The target was a CRM domain-containing protein.

Target sequence: MLTGKQKRFLRAKAHHLKPIFQVGKDGVNENMLTQVSEALEKRELIKVNVLQNCLEDKEDVAEQLVNGTNAELVQIIGATIVLYRESEEHKTIELP

Starting minibinder sequence: NEYVRKFASYATYLSLLIRDTERVVERYPGSPRGRRAERLLAYLREEKRGVRADLREAEEKAAQ

The two are predicted to dock like this:
Amino acid sequence: MLTGKQKRFLRAKAHHLKPIFQVGKDGVNENMLTQVSEALEKRELIKVNVLQNCLEDKEDVAEQLVNGTNAELVQIIGATIVLYRESEEHKTIELP
Amino acid sequence: NEYVRKFASYATYLSLLIRDTERVVERYPGSPRGRRAERLLAYLREEKRGVRADLREAEEKAAQ
């Protein structure tokens, strides 16, 4: 479980990142969860963009991503969801 | 120091986003969009306050 300081560090680190996934009207499906999980293993910290045509609230999308990938929710800001999961084989981020 | 640089850059980003969010609140008063913007604004201001506190703490430690 991440501390408040650890989450703030991740948010500061994440603001330079560009989203690598887009959630549109089809929402979150199993293929997306698989791809997001693989990206988390490789990168640990990623952004997901929620498109304007998405019918679900960003909070609901975030919950599905967190539950489906066992990630930590770092931030929901604007149209962007920031997720973190410590990599088992490619650890690159050192938390404070 | 990377920690200081990351937080300083993030504080600037938060300031810009706060300004944009204030414009949305002013444009859509009393609407669902305006209320969502007000909630976001509160979050951003709290986040910026935390970032500034972290920066002060880091700078104080560097001065010791």

All structures and effects on binding described here were predicted computationally, and none was measured.

The first variant combined S9H in helix 1 of the binder with E47V in helix 2. S9 had hydrogen-bonded to target H15 and H16, while E47 had lain against target R11 and formed a salt bridge with it. The variant was predicted to bind far worse than the starting sequence and was discarded. It could not be placed reliably on the target. Disruption of either polar contact may have contributed, but the two effects could not be separated.

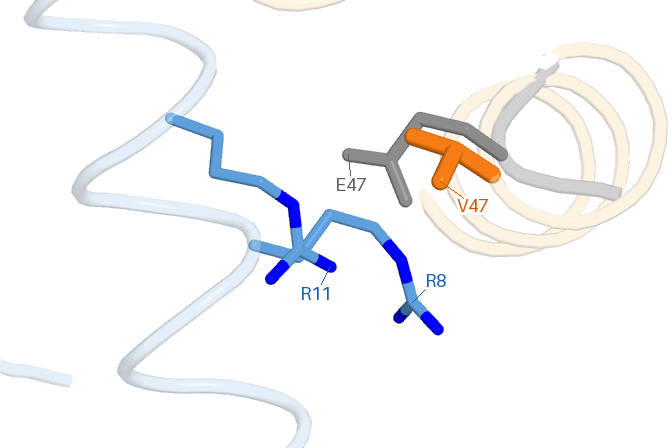
E47V near target R8 and R11, with the variant superimposed on the parent pose (old side chain gray, new side chain orange, target residues blue). Each close-up shows one of several predicted models, with close polar atoms joined by dashes; a bond that most other predictions lack is treated as absent in the text.

Y3F and L40Y were introduced together. Y3, in helix 1, had packed against target F9, and L40, in helix 2, had only grazed target I77. The modelled interaction got weaker, and neither substitution was kept. The binding mode was uncertain, leaving open whether the missing hydroxyl at position 3 or the larger side chain at position 40 was responsible.

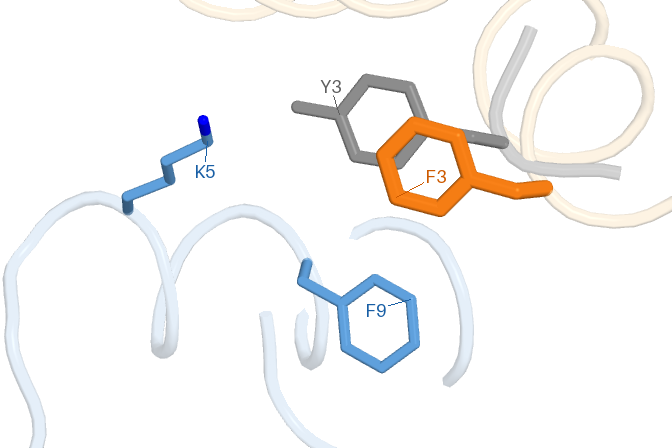
Binder substitution Y3F, shown with target K5 and F9.

Another variant paired Y10Q in helix 1 with G50E in helix 2. Y10 had rested against target R11, A12 and H15 and hydrogen-bonded to target Q75, whereas G50 had made marginal contact with target R8. The pair was computed to be strongly unfavorable and was dropped. No dependable arrangement of the complex emerged. Loss of a broad aromatic packing surface, a new charge at position 50, or both could have accounted for this.

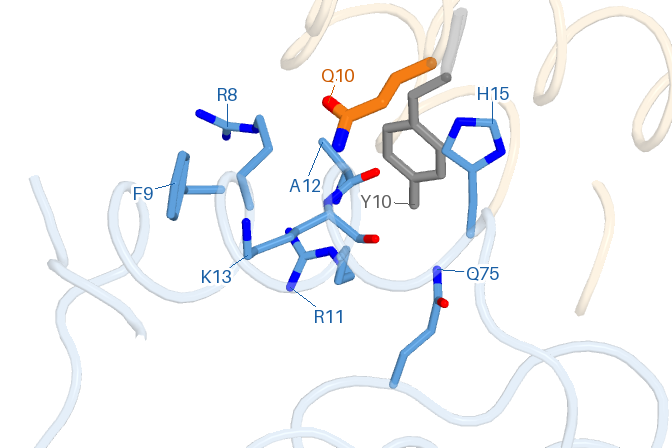
Y10Q overlaid on the parent pose, with target R8, F9, R11, A12, K13, H15 and Q75.

The single substitution E47W replaced the helix 2 glutamate that had paired with target R11. It was predicted to weaken binding greatly, so the parent sequence was retained. The contacts of the tryptophan could not be assigned with confidence. Its large, rigid ring may have been difficult to accommodate beside the target arginine.

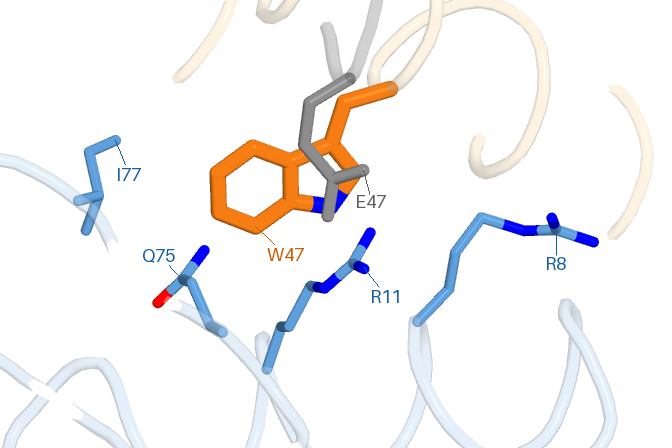
Binder substitution E47W, with target R8, R11, Q75 and I77.

E47D shortened the same salt-bridging side chain by a methylene group. Predicted binding was essentially unchanged, and the substitution was not adopted. D47 still packed against target R11 and formed the salt bridge, and binder K6 gained a contact with target K13. The shorter acid apparently reached the arginine well enough to stand in for glutamate.

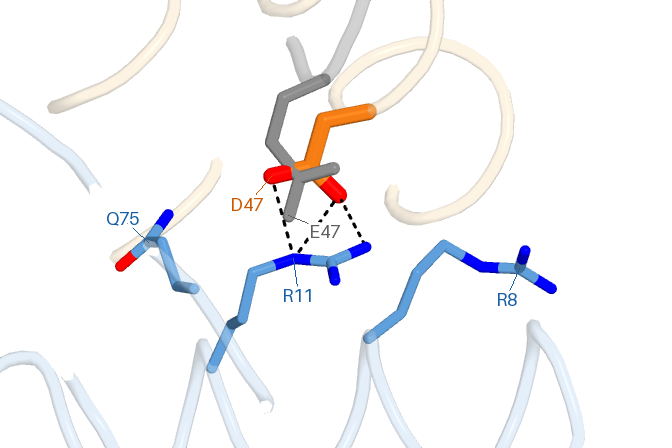
Binder substitution E47D, with target R8, R11 and Q75.

Near the start of helix 1, E2L replaced a glutamate that had only brushed target K13. This variant performed about as well as the parent sequence in silico and was not carried forward. L2 had no persistent contact with the target, and binder F7 lost its packing against target R8. Position 2 seemed to contribute little in this background, and leucine found no hydrophobic partner.

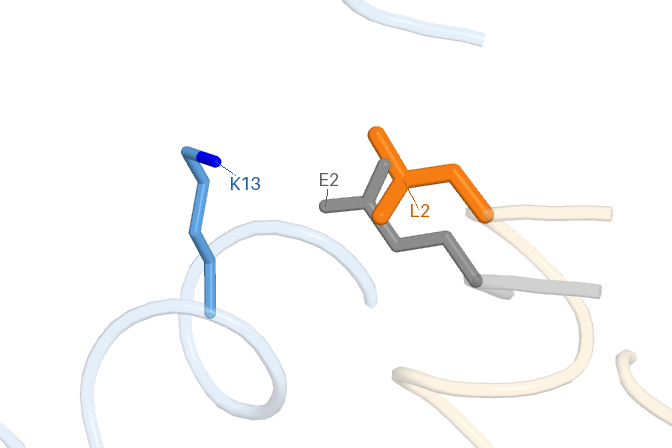
Binder substitution E2L beside target K13.

Y13I exchanged a helix 1 tyrosine, which had packed against target H15, for a smaller, branched aliphatic residue. The variant was predicted to bind far better and became the parent sequence. I13 kept the H15 contact, but the interface shifted elsewhere. Binder Y3 gained packing against target L95 and P96, and binder K6 against target F9. Meanwhile, binder F7 lost contact with target A12, and binder Y10 lost both its packing against target H15 and its hydrogen bond to target Q75. The smaller side chain may have let helix 1 settle differently, bringing its N-terminal end against the C-terminal loop of the target.

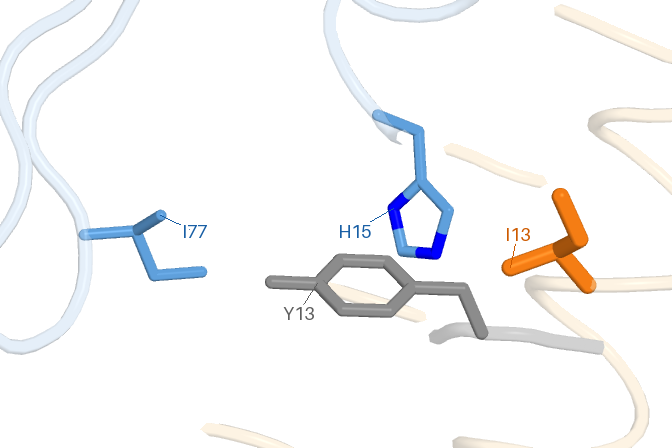
Binder substitution Y13I, with target H15 and I77.

K6A truncated a helix 1 lysine that had touched target F9 and K13, with its positive charge close to that of K13. The modelled interaction got stronger, and K6A joined Y13I in the parent sequence. A6 retained the contact with F9 and no longer touched K13. Relief of repulsion between the lysines was the likely reason, perhaps aided by the high helical propensity of alanine.

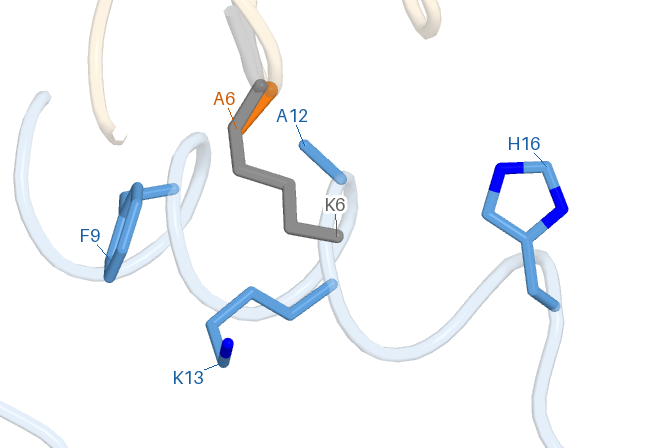
Binder substitution K6A, with target F9, A12, K13 and H16.

Y43W and G50Y enlarged two residues of helix 2. Y43 had hydrogen-bonded to target Q75, and G50 had scarcely reached target R8. The computed effect was about neutral, leaving the parent sequence as it was. W43 packed against target R11 instead of bonding to Q75, Y50 packed against R8, and binder E47 lost its packing against R11. The new contacts between aromatic rings and arginines may have roughly offset those given up.

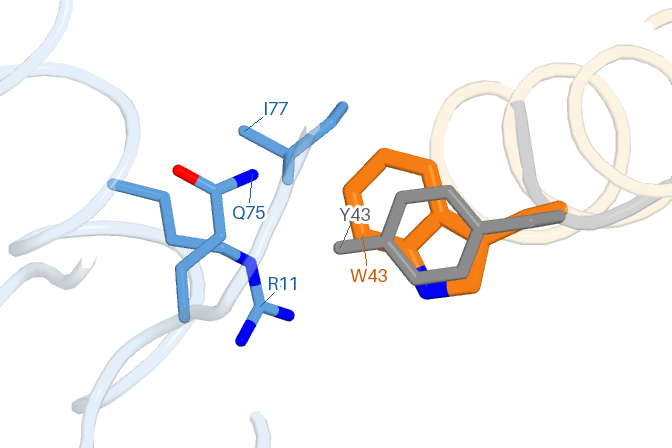
Binder substitution Y43W, with target R11, Q75 and I77.

E47D was tested again in the updated parent sequence, where E47 had packed against target R8 and R11 and formed a salt bridge with R11. The modelled interaction was neither appreciably stronger nor weaker, and glutamate was retained. D47 preserved the salt bridge but lost the packing against both arginines, suggesting that this packing added little while the charge pair was intact.

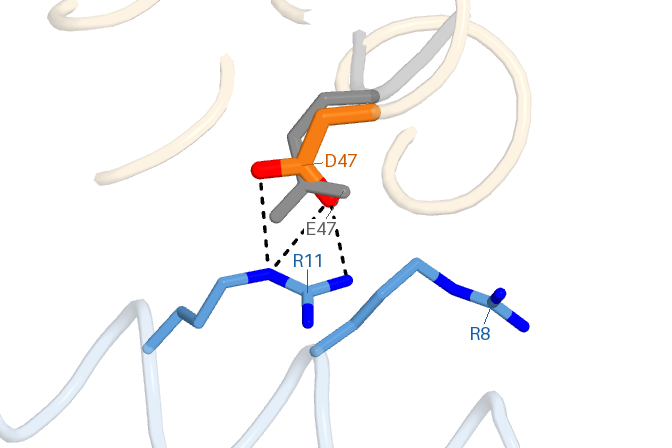
Binder substitution E47D, with target R8 and R11.

Y10E placed an acid in helix 1 where the tyrosine had lain against target R11 and A12. The variant underperformed the parent sequence in silico and was set aside. E10 touched target A12 and H15 and hydrogen-bonded to H15, but it neither packed against R11 nor formed a salt bridge with it. The new hydrogen bond apparently did not compensate for losing an aromatic ring against the arginine.

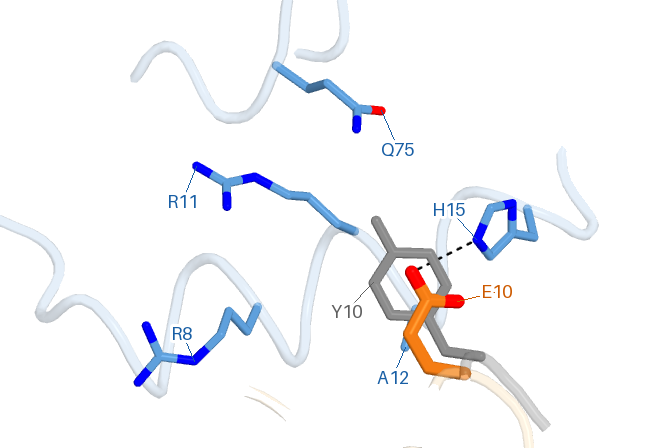
Binder substitution Y10E, with target R8, R11, A12, H15 and Q75.

T12I altered a helix 1 threonine that had made no consistent contact with the target. It had no appreciable effect on predicted binding and was not kept. I12 likewise stayed out of the interface, so the added hydrophobic surface presumably had nothing on the target to pack against.

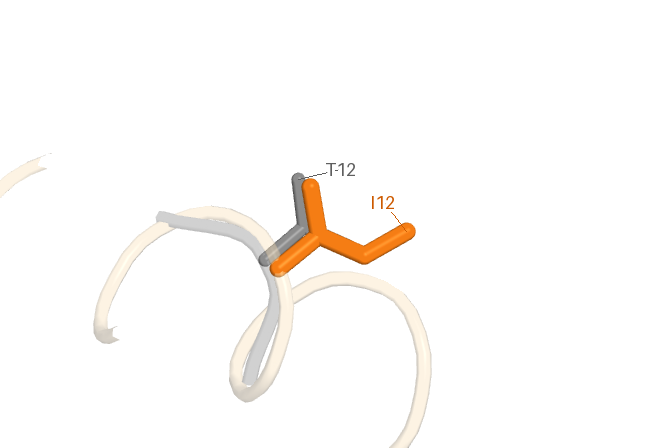
Binder substitution T12I, with no target residue near enough to be drawn.

Toward the end of helix 2, E57K reversed the charge of a residue that had formed a salt bridge with target K5. This was predicted to weaken binding, and E57 was retained. K57 made only glancing contact with K5. Replacing an attractive charge pair with two lysines probably explained the loss.

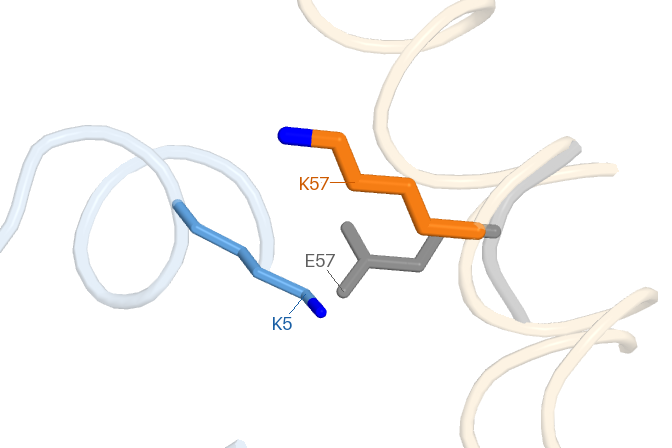
Binder substitution E57K beside target K5.

F7R replaced the helix 1 phenylalanine that had packed against target R8 and F9. The variant was predicted to bind much worse and was rejected. No well-defined complex was obtained, so the contacts of R7 were unknown. The substitution plausibly deprived target F9 of a nonpolar partner while bringing a positive charge close to target R8.

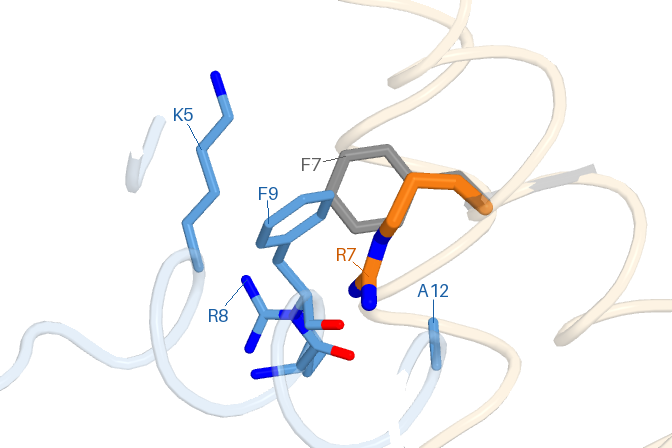
F7R superimposed on the parent pose, with target K5, R8, F9 and A12.

Y10W in helix 1 was combined with V51Q in helix 2. Y10 had contacted target R11 and A12, and V51 had rested against target R8. In silico, the variant underperformed by a wide margin, and neither substitution was retained. Its position on the target could not be established. Tryptophan may have been too large for its site, or glutamine too long and polar to replace valine, but neither was tested alone.

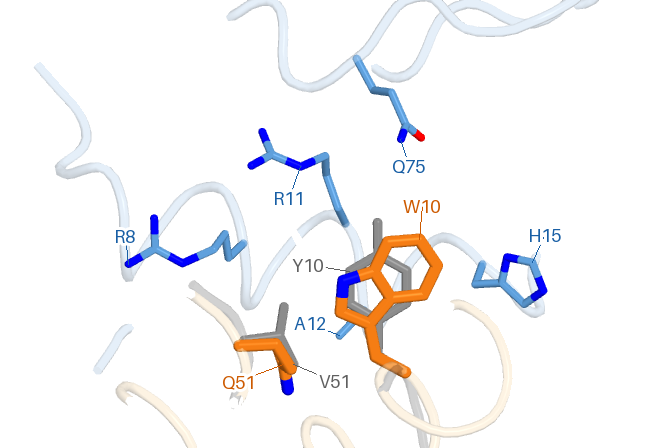
Y10W and V51Q overlaid on the parent pose, with target R8, R11, A12, H15 and Q75.

F7G removed the helix 1 side chain that had lain against target R8 and F9. The modelled interaction became far weaker, and F7 was kept. G7 made no lasting target contact. In addition, binder E2 and A6 lost their packing against F9, and binder Y3 lost a hydrogen bond to the backbone of target E94. Together with F7R, this suggested that the phenyl ring anchored the N-terminal part of helix 1, although glycine could also have destabilized the helix itself.

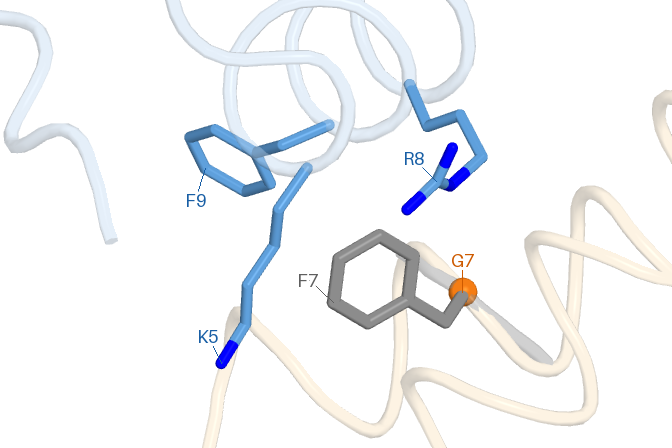
Binder substitution F7G, with target K5, R8 and F9.

E2A and Y3L changed adjacent residues in helix 1. In this parent sequence, E2 had packed against target F9 and formed a salt bridge with target K13. Y3 had packed against target F9 and P96 and hydrogen-bonded to the backbone of target E94. The combination was computed to be highly unfavorable and was discarded. A2 had no stable target contact, while L3 kept the packing against F9 and P96 without the hydrogen bond. Nonpolar contact at position 3 thus seemed insufficient to hold this end of the helix, though the loss could not be assigned to either substitution.

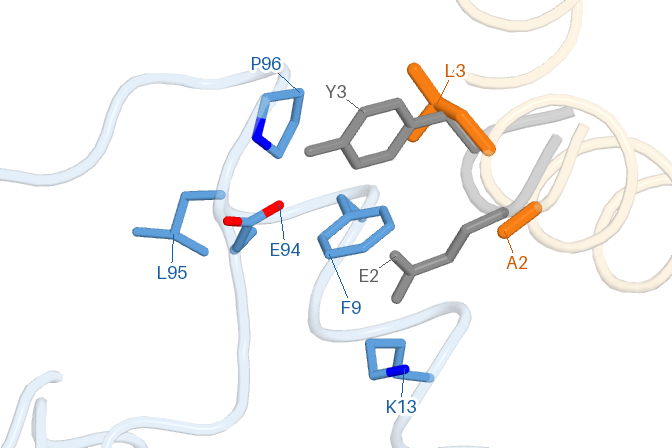
Binder substitutions Y3L and E2A, with target F9, K13, E94, L95 and P96.

S9D in helix 1 was paired with E47L in helix 2. By this stage S9 had only a slight contact with target H16, whereas E47 had packed against target R8 and R11 and formed the salt bridge with R11. The pair was predicted to strengthen binding, and both substitutions entered the parent sequence. D9 hydrogen-bonded to H16, L47 packed against R8 alone, and binder E2 lost its contact with target F9. The R11 salt bridge was therefore dispensable in this setting. The gain could have come from the new hydrogen bond, from leucine lying along the aliphatic part of R8, or from both.

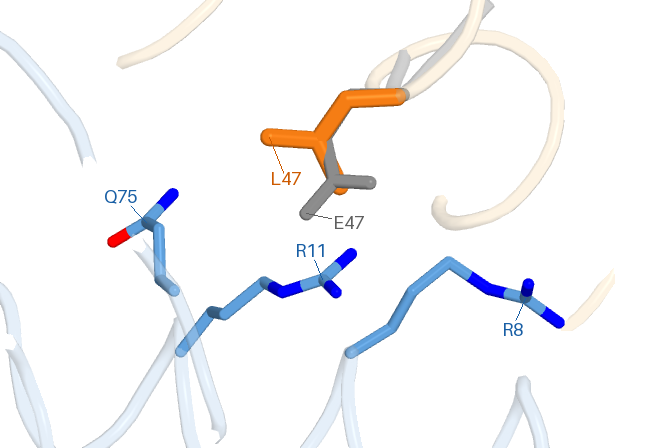
Binder substitution E47L, with target R8, R11 and Q75.

G50D added an acidic side chain to helix 2 where glycine had just grazed target R8. The variant was predicted to bind far worse and was not adopted. D50 packed against R8 without forming a salt bridge, binder E2 regained contact with target F9, and binder Y43 lost its packing against target I77. These changes did not readily explain so large an effect. Because tyrosine had been tolerated here alongside Y43W, the cost of burying an unpaired carboxylate seemed a likelier cause than size alone.

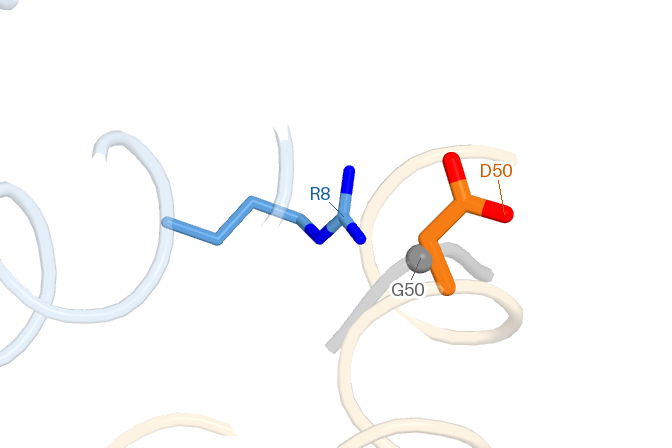
Binder substitution G50D beside target R8.

The best design overall carried K6A, S9D, Y13I and E47L. It far outperformed the starting sequence in silico, and its interface was predicted with confidence.

Final minibinder sequence: NEYVRAFADYATILSLLIRDTERVVERYPGSPRGRRAERLLAYLRELKRGVRADLREAEEKAAQ

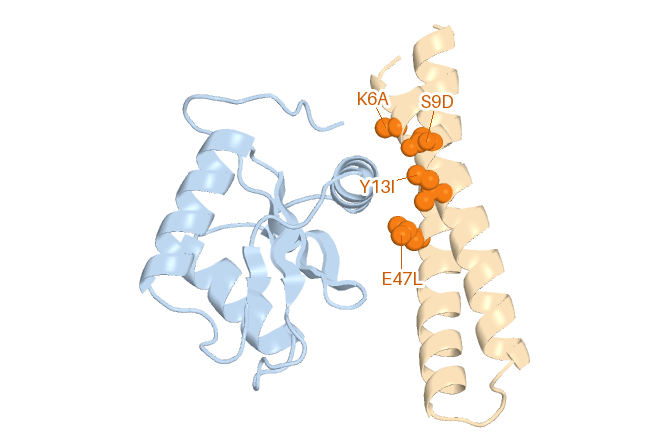
The whole final complex, with the target in pale blue, the binder in pale orange and the side chains that differ from the starting sequence as orange spheres.

Taken together, the predictions favored a binder that laid aromatic and aliphatic side chains along a basic helical face of the target, with acids at selected positions around them. In binder helix 1, F7 packed against target K5, R8 and F9, and Y10 against target R11, A12 and H15. Binder Y3 contacted target F9, L95 and P96 and hydrogen-bonded to the E94 backbone. Every variant that altered one of these aromatic residues was predicted to bind worse, although Y3 was never changed alone. The predictions also favored a small, uncharged residue at position 6 near target K13, and isoleucine over tyrosine at position 13 against target H15. Binder E2 and D9 supplied polar contacts to target K13 and H16, respectively.

In helix 2, the favored design placed L40 and Y43 against target I77, with Y43 also hydrogen-bonding to target Q75. The aliphatic L47 and V51 lay against target R8, and the acids D54 and E57 paired with target R8 and K5, respectively. Position 47 accepted either acid, or leucine when accompanied by S9D. The predictions disfavored positive charge at binder positions 6, 7 and 57, removal of the ring at position 7 or 10, tryptophan at position 47, and aspartate at position 50 despite the nearby target arginine.